# Mutating a minibinder against a bacterial anti-sigma factor antagonist

The target was a bacterial anti-sigma factor antagonist.

Target sequence: MDFKNKKDGDKLVVSVSGRLDAITAQEFDAQCREWLATGDVNVIADLSGLEYISSAGLRSILSAAKQLKGAKGSLTFCNLSGMVEEVFVVSGFAAMFTLHPTLEDALAS

Starting binder sequence: NMTPRDQELARRFAALLARLFAAFFRAYLDGDRRAFRKFVRYLGQLERLIPRLPERERAIGEAVYDLYSPAAQ

Computed backbone of the complex, before any changes:
């Protein structure tokens, strides 16, 4: 699983690629700890490169959302498609998180 | 191709999921103990509804139940 981070004003854009599953969820958790440690609490997760997400991956997203909220920040998403988008809908995440069609839309909000 | 009974079951399923998700998120993100009790109740209702659902909704219901049931412990 690969991450590419780019600051844009007070927002951190995190581009996620590969698979978010029981094995790689620990990598996502470690990334969230680094964001908090550097004060990057307004996070946009660009999921255009994410091919698969499991229940363990969904739980790691919930954990990150709670930590960022506790730090007075936010977690939003963009570029969901295919199976990952279906999983967000079915799991209830699409109703509970802000999802933008594109990164441009996410940055403009 | 859905029968009227299947449409009614699908509507009940969608409404139940909406309540379950809202209760879970309030419990998990806000620490709301009353919402946690509702979440546990809705999860039980989901468990009982699953075997009555049409095949597609039943598969979704089973996946949602497996995702959320550990949080009810």
């Amino acid at each position: 699983m690969d991450f590419k981070n780019k600051k844009d004003g007070d927002k951190l854009v995190v581009s996620v690629s590969g698979r978010l599953d029981a094995i790689t969820a620990q990598e996502f958790d470690a990334q969230c700890r680094e964001w908090l440690a550097t004060g990057d609490v307004n996070v946009i997760a660009d999921l255009s490169g994410l091919e698969y997400i499991s229940s363990a991956g969904l739980r790691s997203i919930l954990s990150a959302a709670k930590q960022l909220k506790g730090a007075k920040g936010s977690l939003t998403f963009c570029n969901l498609s295919g199976m990952v988008e279906e999983v967000f809908v079915v799991s209830g995440f699409a109703a509970m998180f802000t999802l933008h069609p594109t990164l441009e839309d996410a940055l403009a909000s | 191709n859905m029968t009227p009974r299947d449409q009614e079951l699908a509507r009940r399923f969608a409404a139940l999921l909406a309540r379950l998700f809202a209760a879970f998120f309030r419990a998990y993100l806000d620490g709301d103990r009353r919402a946690f009790r509702k979440f546990v109740r809705y999860l039980g209702q989901l468990e009982r509804l699953i075997p009555r659902l049409p095949e597609r909704e039943r598969a979704i219901g089973e996946a949602v139940y497996d995702l959320y049931s550990p949080a009810a412990q």

Every structure here was predicted, and each verdict on binding was computed from those models rather than measured.

## 1. Y28F

The first variant removed the hydroxyl from Y28, a residue in binder helix 1 that lay against the target's L62 and K66. Predicted affinity decreased, so the starting sequence remained the working design. F28 touched the same residues as the tyrosine, and the contacts did not explain the loss.

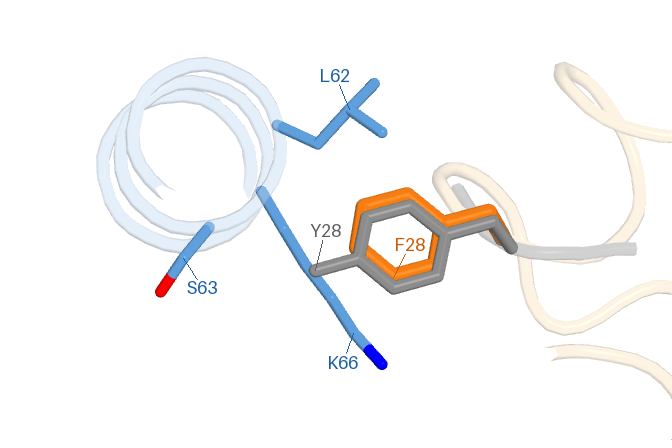
Y28F beside target L62, S63 and K66, with the old side chain in gray, the new one in orange and target residues in blue. The close-ups each come from a single predicted structure, whose polar contacts are dashed; the text follows the consensus of the predictions, so the two can differ.

## 2. L67Q

In binder helix 3, L67 rested against target S55 and L58. Mutating it to glutamine was expected to reduce affinity sharply, and the leucine stayed. The variant could not be placed reliably on the target. A likely reason is that a polar amide is costly to bury beside a hydrophobic side chain such as L58.

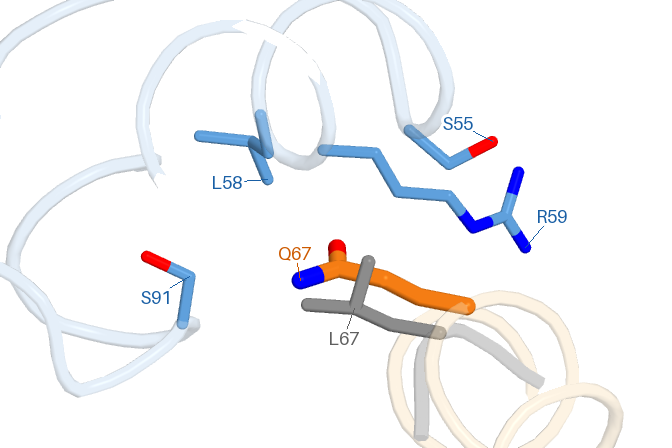
L67Q with target S55, L58, R59 and S91.

## 3. F25A and D30Q

Two helix 1 mutations came together. F25 had touched the target's L62, F93, M96 and F97, while D30 had formed a salt bridge with target K69. Predicted affinity increased, and both mutations entered the working design.

A25 touched only M96, and Q30 had no lasting partner, but the binder's F21 and Y68 both gained contact with M96. Removing the bulky ring may have let neighboring side chains settle closer, although this variant could not assign the gain to either mutation.

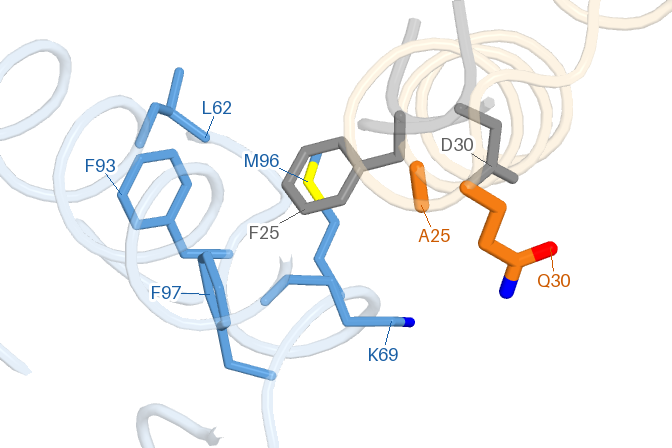
F25A and D30Q with target L62, K69, F93, M96 and F97.

## 4. F21I

Isoleucine replaced F21, a helix 1 residue that now contacted target S91, G92 and M96. Predicted affinity was essentially unchanged, and the working design kept F21. I21 reached only G92, while binder L29 picked up contact with M96, which may have compensated for the smaller side chain.

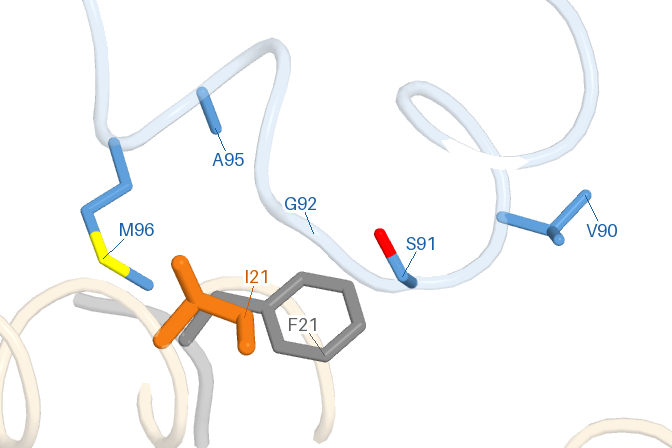
F21I with target V90, S91, G92, A95 and M96.

## 5. L29F

L29, in helix 1, sat against target A65 in the working design and was mutated to phenylalanine. This was expected to enhance affinity greatly, and F29 was carried forward.

The ring touched target A65, K66, K69 and F97. It probably filled space that leucine could not, reaching both an aromatic partner and the hydrocarbon stems of the lysines. On helix 3, binder L67 also gained contact with target S55 and a backbone hydrogen bond to R59, suggesting that the whole binder sat better.

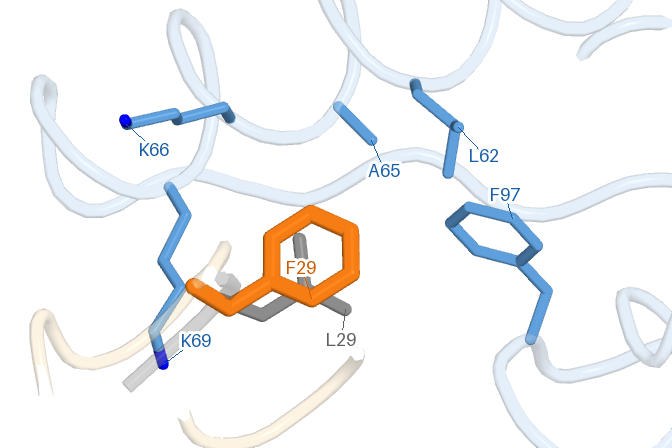
L29F with target L62, A65, K66, K69 and F97.

## 6. F24W and R56N

This variant changed F24 in helix 1, which leaned on target L62 and M96, and R56 in helix 3, which had no consistent partner at this stage. Predicted affinity decreased steeply, and neither mutation was kept.

W24 retained M96 but lost L62, and N56 stayed unengaged. A poor fit for the larger indole seems the likelier cause, but the two mutations were not tested separately.

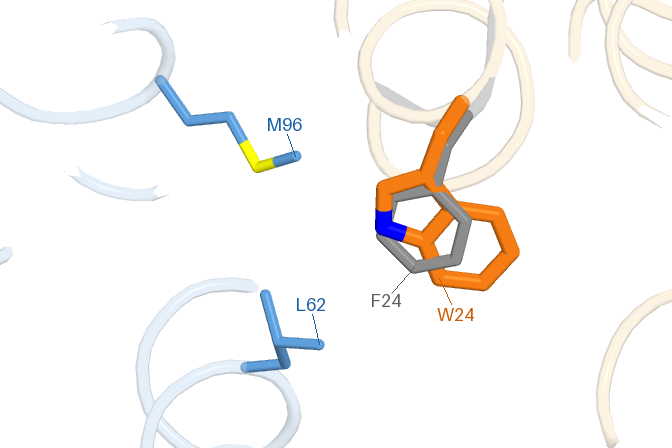
F24W with target L62 and M96.

## 7. Y28E

Glutamate replaced binder Y28, which lay along target L62 and K66 and now also hydrogen bonded to the S63 backbone. The result was a large decrease in predicted affinity, so the tyrosine stayed.

E28 still touched K66 and formed a salt bridge with it, but lost L62 and S63. Binder L67 also lost its links to target S55 and R59. The charge pair apparently could not replace a ring covering hydrophobic surface.

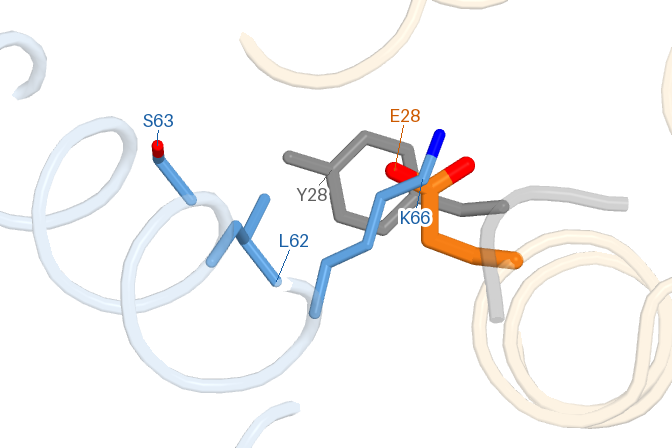
Y28E with target L62, S63 and K66.

## 8. L67Q

L67Q was tried on the current working design, where the leucine contacted target S55, L58 and S91 and made a backbone hydrogen bond to R59. Once again predicted affinity decreased sharply, and the mutation was dropped. Q67 only grazed S55, L58 and R59, consistent with a site that favors a nonpolar side chain even with F29 supporting the interface elsewhere.

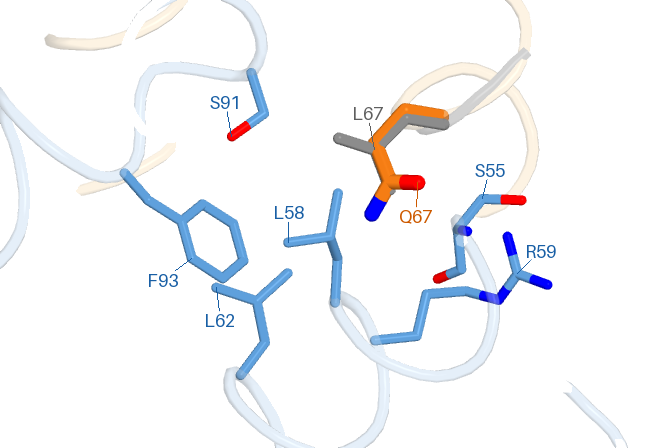
L67Q with target S55, L58, R59, L62, S91 and F93.

## 9. Q30D

Binder Q30, in helix 1, had no persistent contact with the target and was changed back to the starting aspartate. Predicted affinity stayed about level, so Q30 remained.

D30 restored the salt bridge with target K69. Such pairs often yield little because both charges interact well with water. The neutral result also pointed toward F25A as the useful mutation in variant 3, though the background had changed since then.

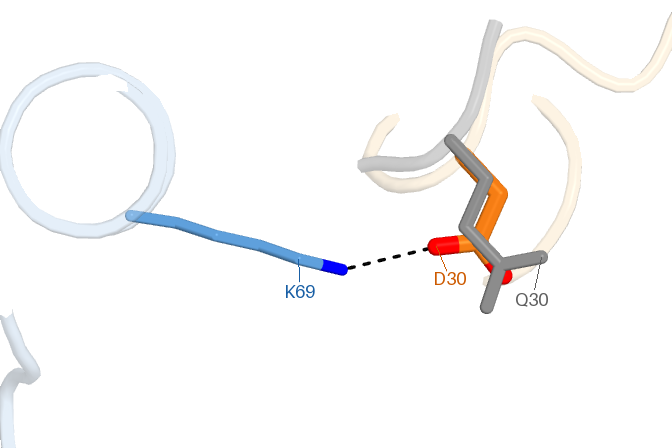
Q30D with target K69.

## 10. L67Y

Tyrosine took the place of binder L67, the helix 3 residue touching target S55, L58 and S91, with a backbone hydrogen bond to R59. The mutation was expected to reduce affinity severely and was not kept. No dependable bound arrangement emerged. The long, rigid ring may have been the wrong shape for the space leucine occupied, and like glutamine it introduced a polar group.

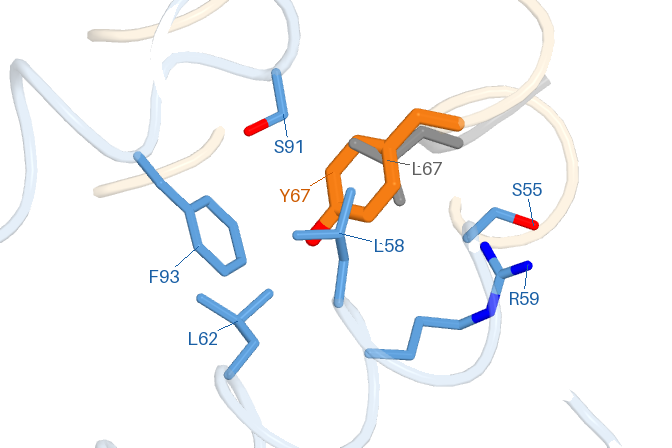
L67Y with target S55, L58, R59, L62, S91 and F93.

## 11. F29L and Y68R

Binder F29, in contact with target A65, K66, K69 and F97, reverted to leucine. Arginine also replaced Y68 in helix 3, which touched target M96 and hydrogen bonded to the S91 backbone. Predicted affinity decreased greatly, leaving the working design as it was.

The binder's position on the target became uncertain. Reversing L29F presumably cost something, but the same sequence with Y68 had formed a defined interface in variant 3. A charge beside M96 therefore probably added to the damage.

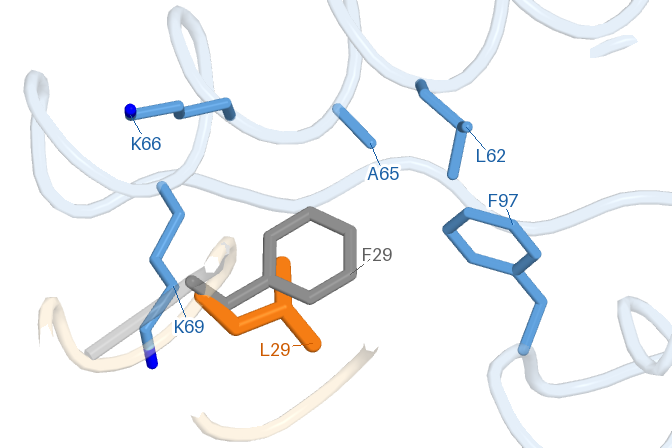
F29L, with the variant laid onto the earlier design's pose, beside target L62, A65, K66, K69 and F97.

## 12. A63F

A63, in binder helix 3, made no regular contact with the target and was mutated to phenylalanine. Predicted affinity increased, and F63 joined the working design.

The new ring reached target L58, V90 and S91, and binder F29 gained a backbone hydrogen bond to target K69. The simplest reading is that phenylalanine covered a largely hydrophobic patch that lay beyond the reach of alanine's methyl group.

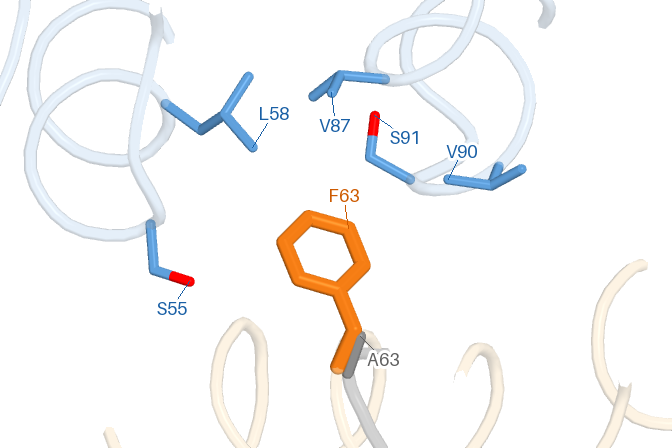
A63F with target S55, L58, V87, V90 and S91.

## 13. F63S and L67Y

These mutations lay one turn apart on helix 3. F63 had covered target L58, V90 and S91, while L67 had touched S55, L58 and S91 and made the backbone hydrogen bond to R59. Together they were expected to reduce affinity strongly, and both were discarded.

S63 had no stable partner, and Y67 touched only S55 and L58. Binder Y68 gained contact with S91, but the backbone hydrogen bonds from binder F29 to target K69 and from binder D66 to target R59 disappeared. Given variants 10 and 12, both mutations plausibly contributed.

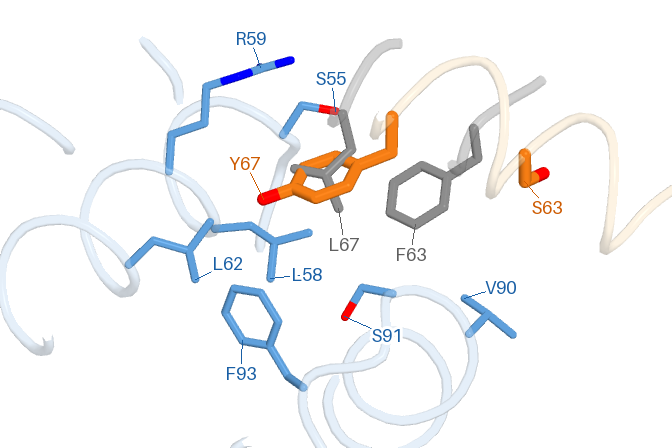
F63S and L67Y with target S55, L58, R59, L62, V90, S91 and F93.

## 14. F63I and Y68S

Isoleucine replaced binder F63 over target L58, V90 and S91, and serine replaced binder Y68, the partner of target M96 and the S91 backbone. A large decrease in predicted affinity followed, so both aromatics stayed.

The modelled complex was too uncertain to read contacts from. Serine keeps a hydroxyl but probably could not reach as far as tyrosine's, and isoleucine offers less surface than phenylalanine. Their separate effects were unresolved.

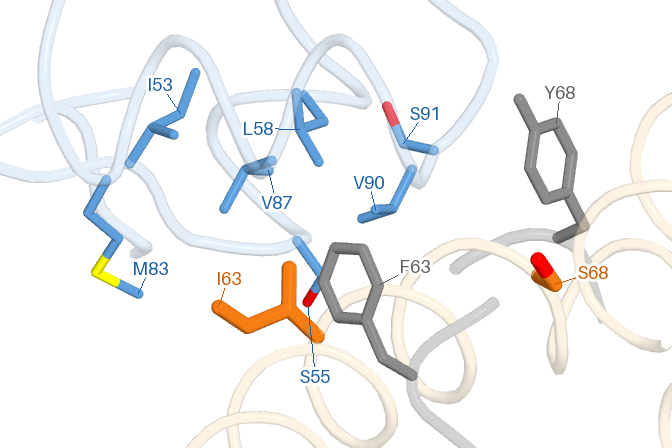
F63I and Y68S with target I53, S55, L58, M83, V87, V90 and S91.

## 15. P70A

P70, near the end of binder helix 3, only brushed target R59 and was mutated to alanine. Predicted affinity hardly moved, and the proline was retained. A70 had no sustained contact with the target, which suggested that this position lay at the fringe of the interface.

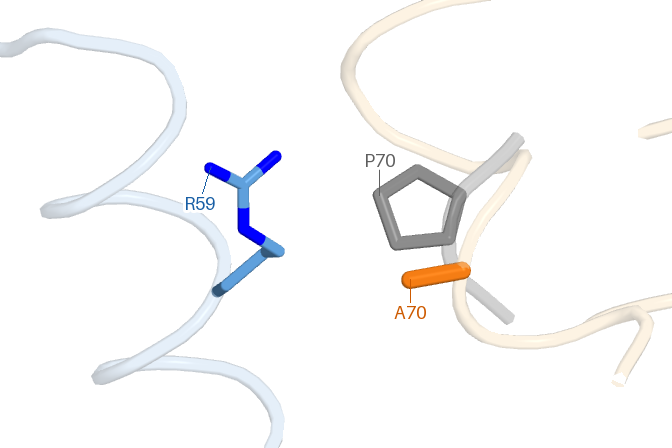
P70A with target R59.

## 16. Y28D

Aspartate replaced binder Y28, which contacted target L62 and K66, hydrogen bonded to the S63 backbone and now had a backbone hydrogen bond to K66. Predicted affinity decreased, and the working design kept Y28.

D28 touched K66 and formed a salt bridge with it, but neither it nor binder F29 reached L62 any longer. As with glutamate, uncovering that leucine probably cost more than the charge pair returned.

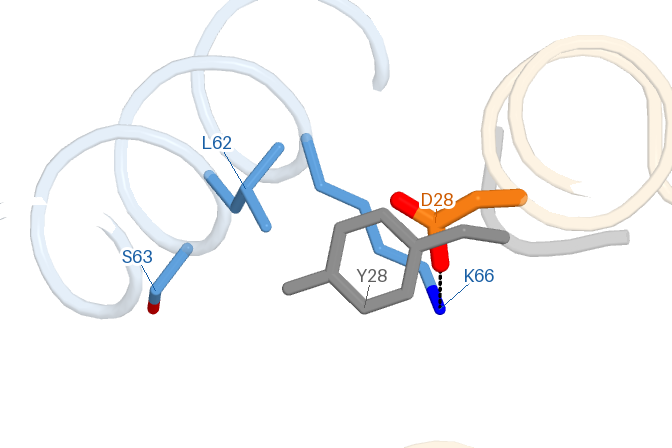
Y28D with target L62, S63 and K66.

## 17. Y68W

Binder Y68, resting on target M96 and hydrogen bonded to the S91 backbone, was mutated to tryptophan. This was expected to reduce affinity substantially, and it was not adopted.

W68 kept both interactions and added target L62 and F93, while binder F29 gained contact with target K69. However, binder Y28 lost its hydrogen bond to target S63, and binder F63 lost target L58. The indole may have nudged the binder out of position, so that extra local contacts came with a poorer overall fit.

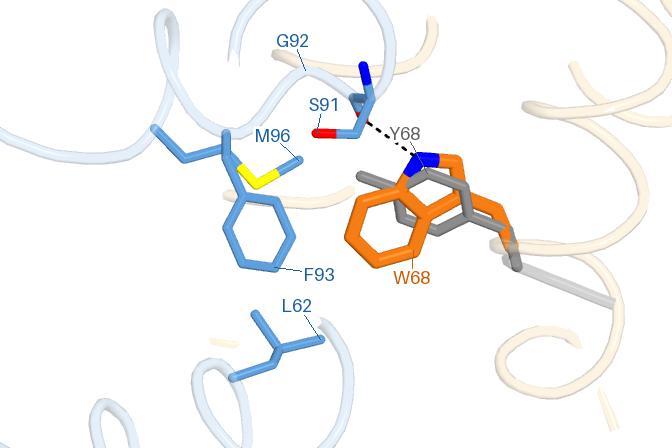
Y68W with target L62, S91, G92, F93 and M96.

## 18. Y28F

Y28F was revisited, now with the tyrosine touching target L62 and K66 and making hydrogen bonds to S63 and K66. Predicted affinity was about the same, and Y28 stayed.

F28 kept everything except the bond to the S63 backbone, suggesting that the ring mattered more than the hydroxyl here. The contacts did not reveal why the same mutation had been unfavorable in the starting design.

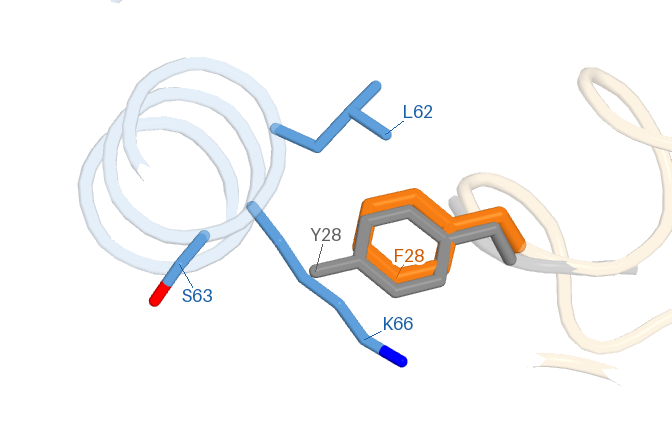
Y28F with target L62, S63 and K66.

## 19. F29E and F63T

Glutamate replaced binder F29, which touched target L62, A65, K66 and F97 and had a backbone hydrogen bond to K69. Threonine replaced binder F63 over target L58, V90 and S91. Predicted affinity decreased drastically, and neither mutation was kept.

No trustworthy binding geometry was found. Swapping rings for polar groups on both helices probably removed too much hydrophobic contact, though the share of each mutation was unknown.

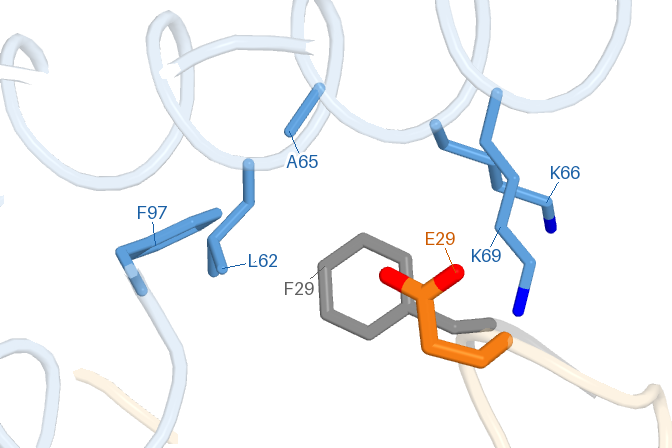
F29E, with the variant laid onto the earlier design's pose, beside target L62, A65, K66, K69 and F97.

## The best design and what the target wants

Variant 12 was the best overall. It carried F25A, L29F, D30Q and A63F, and its predicted affinity was far higher than that of the start.

Final binder sequence: NMTPRDQELARRFAALLARLFAAFARAYFQGDRRAFRKFVRYLGQLERLIPRLPERERAIGEFVYDLYSPAAQ

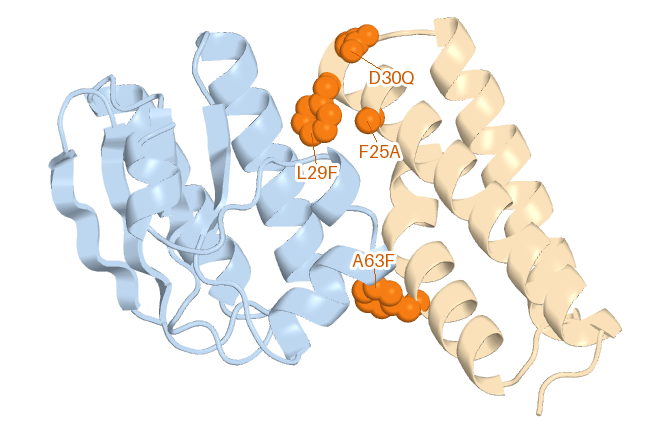
The final complex, with the target in pale blue, the binder in pale orange and side chains that differ from the start as orange spheres.

The predictions favored a mostly hydrophobic face spread over two binder helices. On helix 1, they favored phenylalanine at 29 against target L62, A65, K66 and F97, and an aromatic ring at 28 over L62 and K66, with tyrosine the safer choice. Binder F24 and F21 covered target M96 and its surroundings, and isoleucine was tolerated at 21. A small residue at 25 appeared to suit this crowded face.

On helix 3, they favored phenylalanine at 63 over target L58 and V90, leucine at 67 against S55, L58 and S91, and tyrosine at 68 reaching M96 and the S91 backbone. In the final model, binder I60 also touched target V90, binder R56 paired with target E86, and binder D66 made a backbone hydrogen bond to target R59, but none of these was tested alone.

The predictions argued against acidic residues at 28, glutamine or tyrosine at 67, and tryptophan at 68. Tryptophan at 24, smaller residues at 63, and arginine or serine at 68 were also suspect, though each came with a second mutation. Variants that added salt bridges to target K66 or K69 brought no predicted gain, so the favored approach was to cover the target's hydrophobic surface with side chains sized to each site.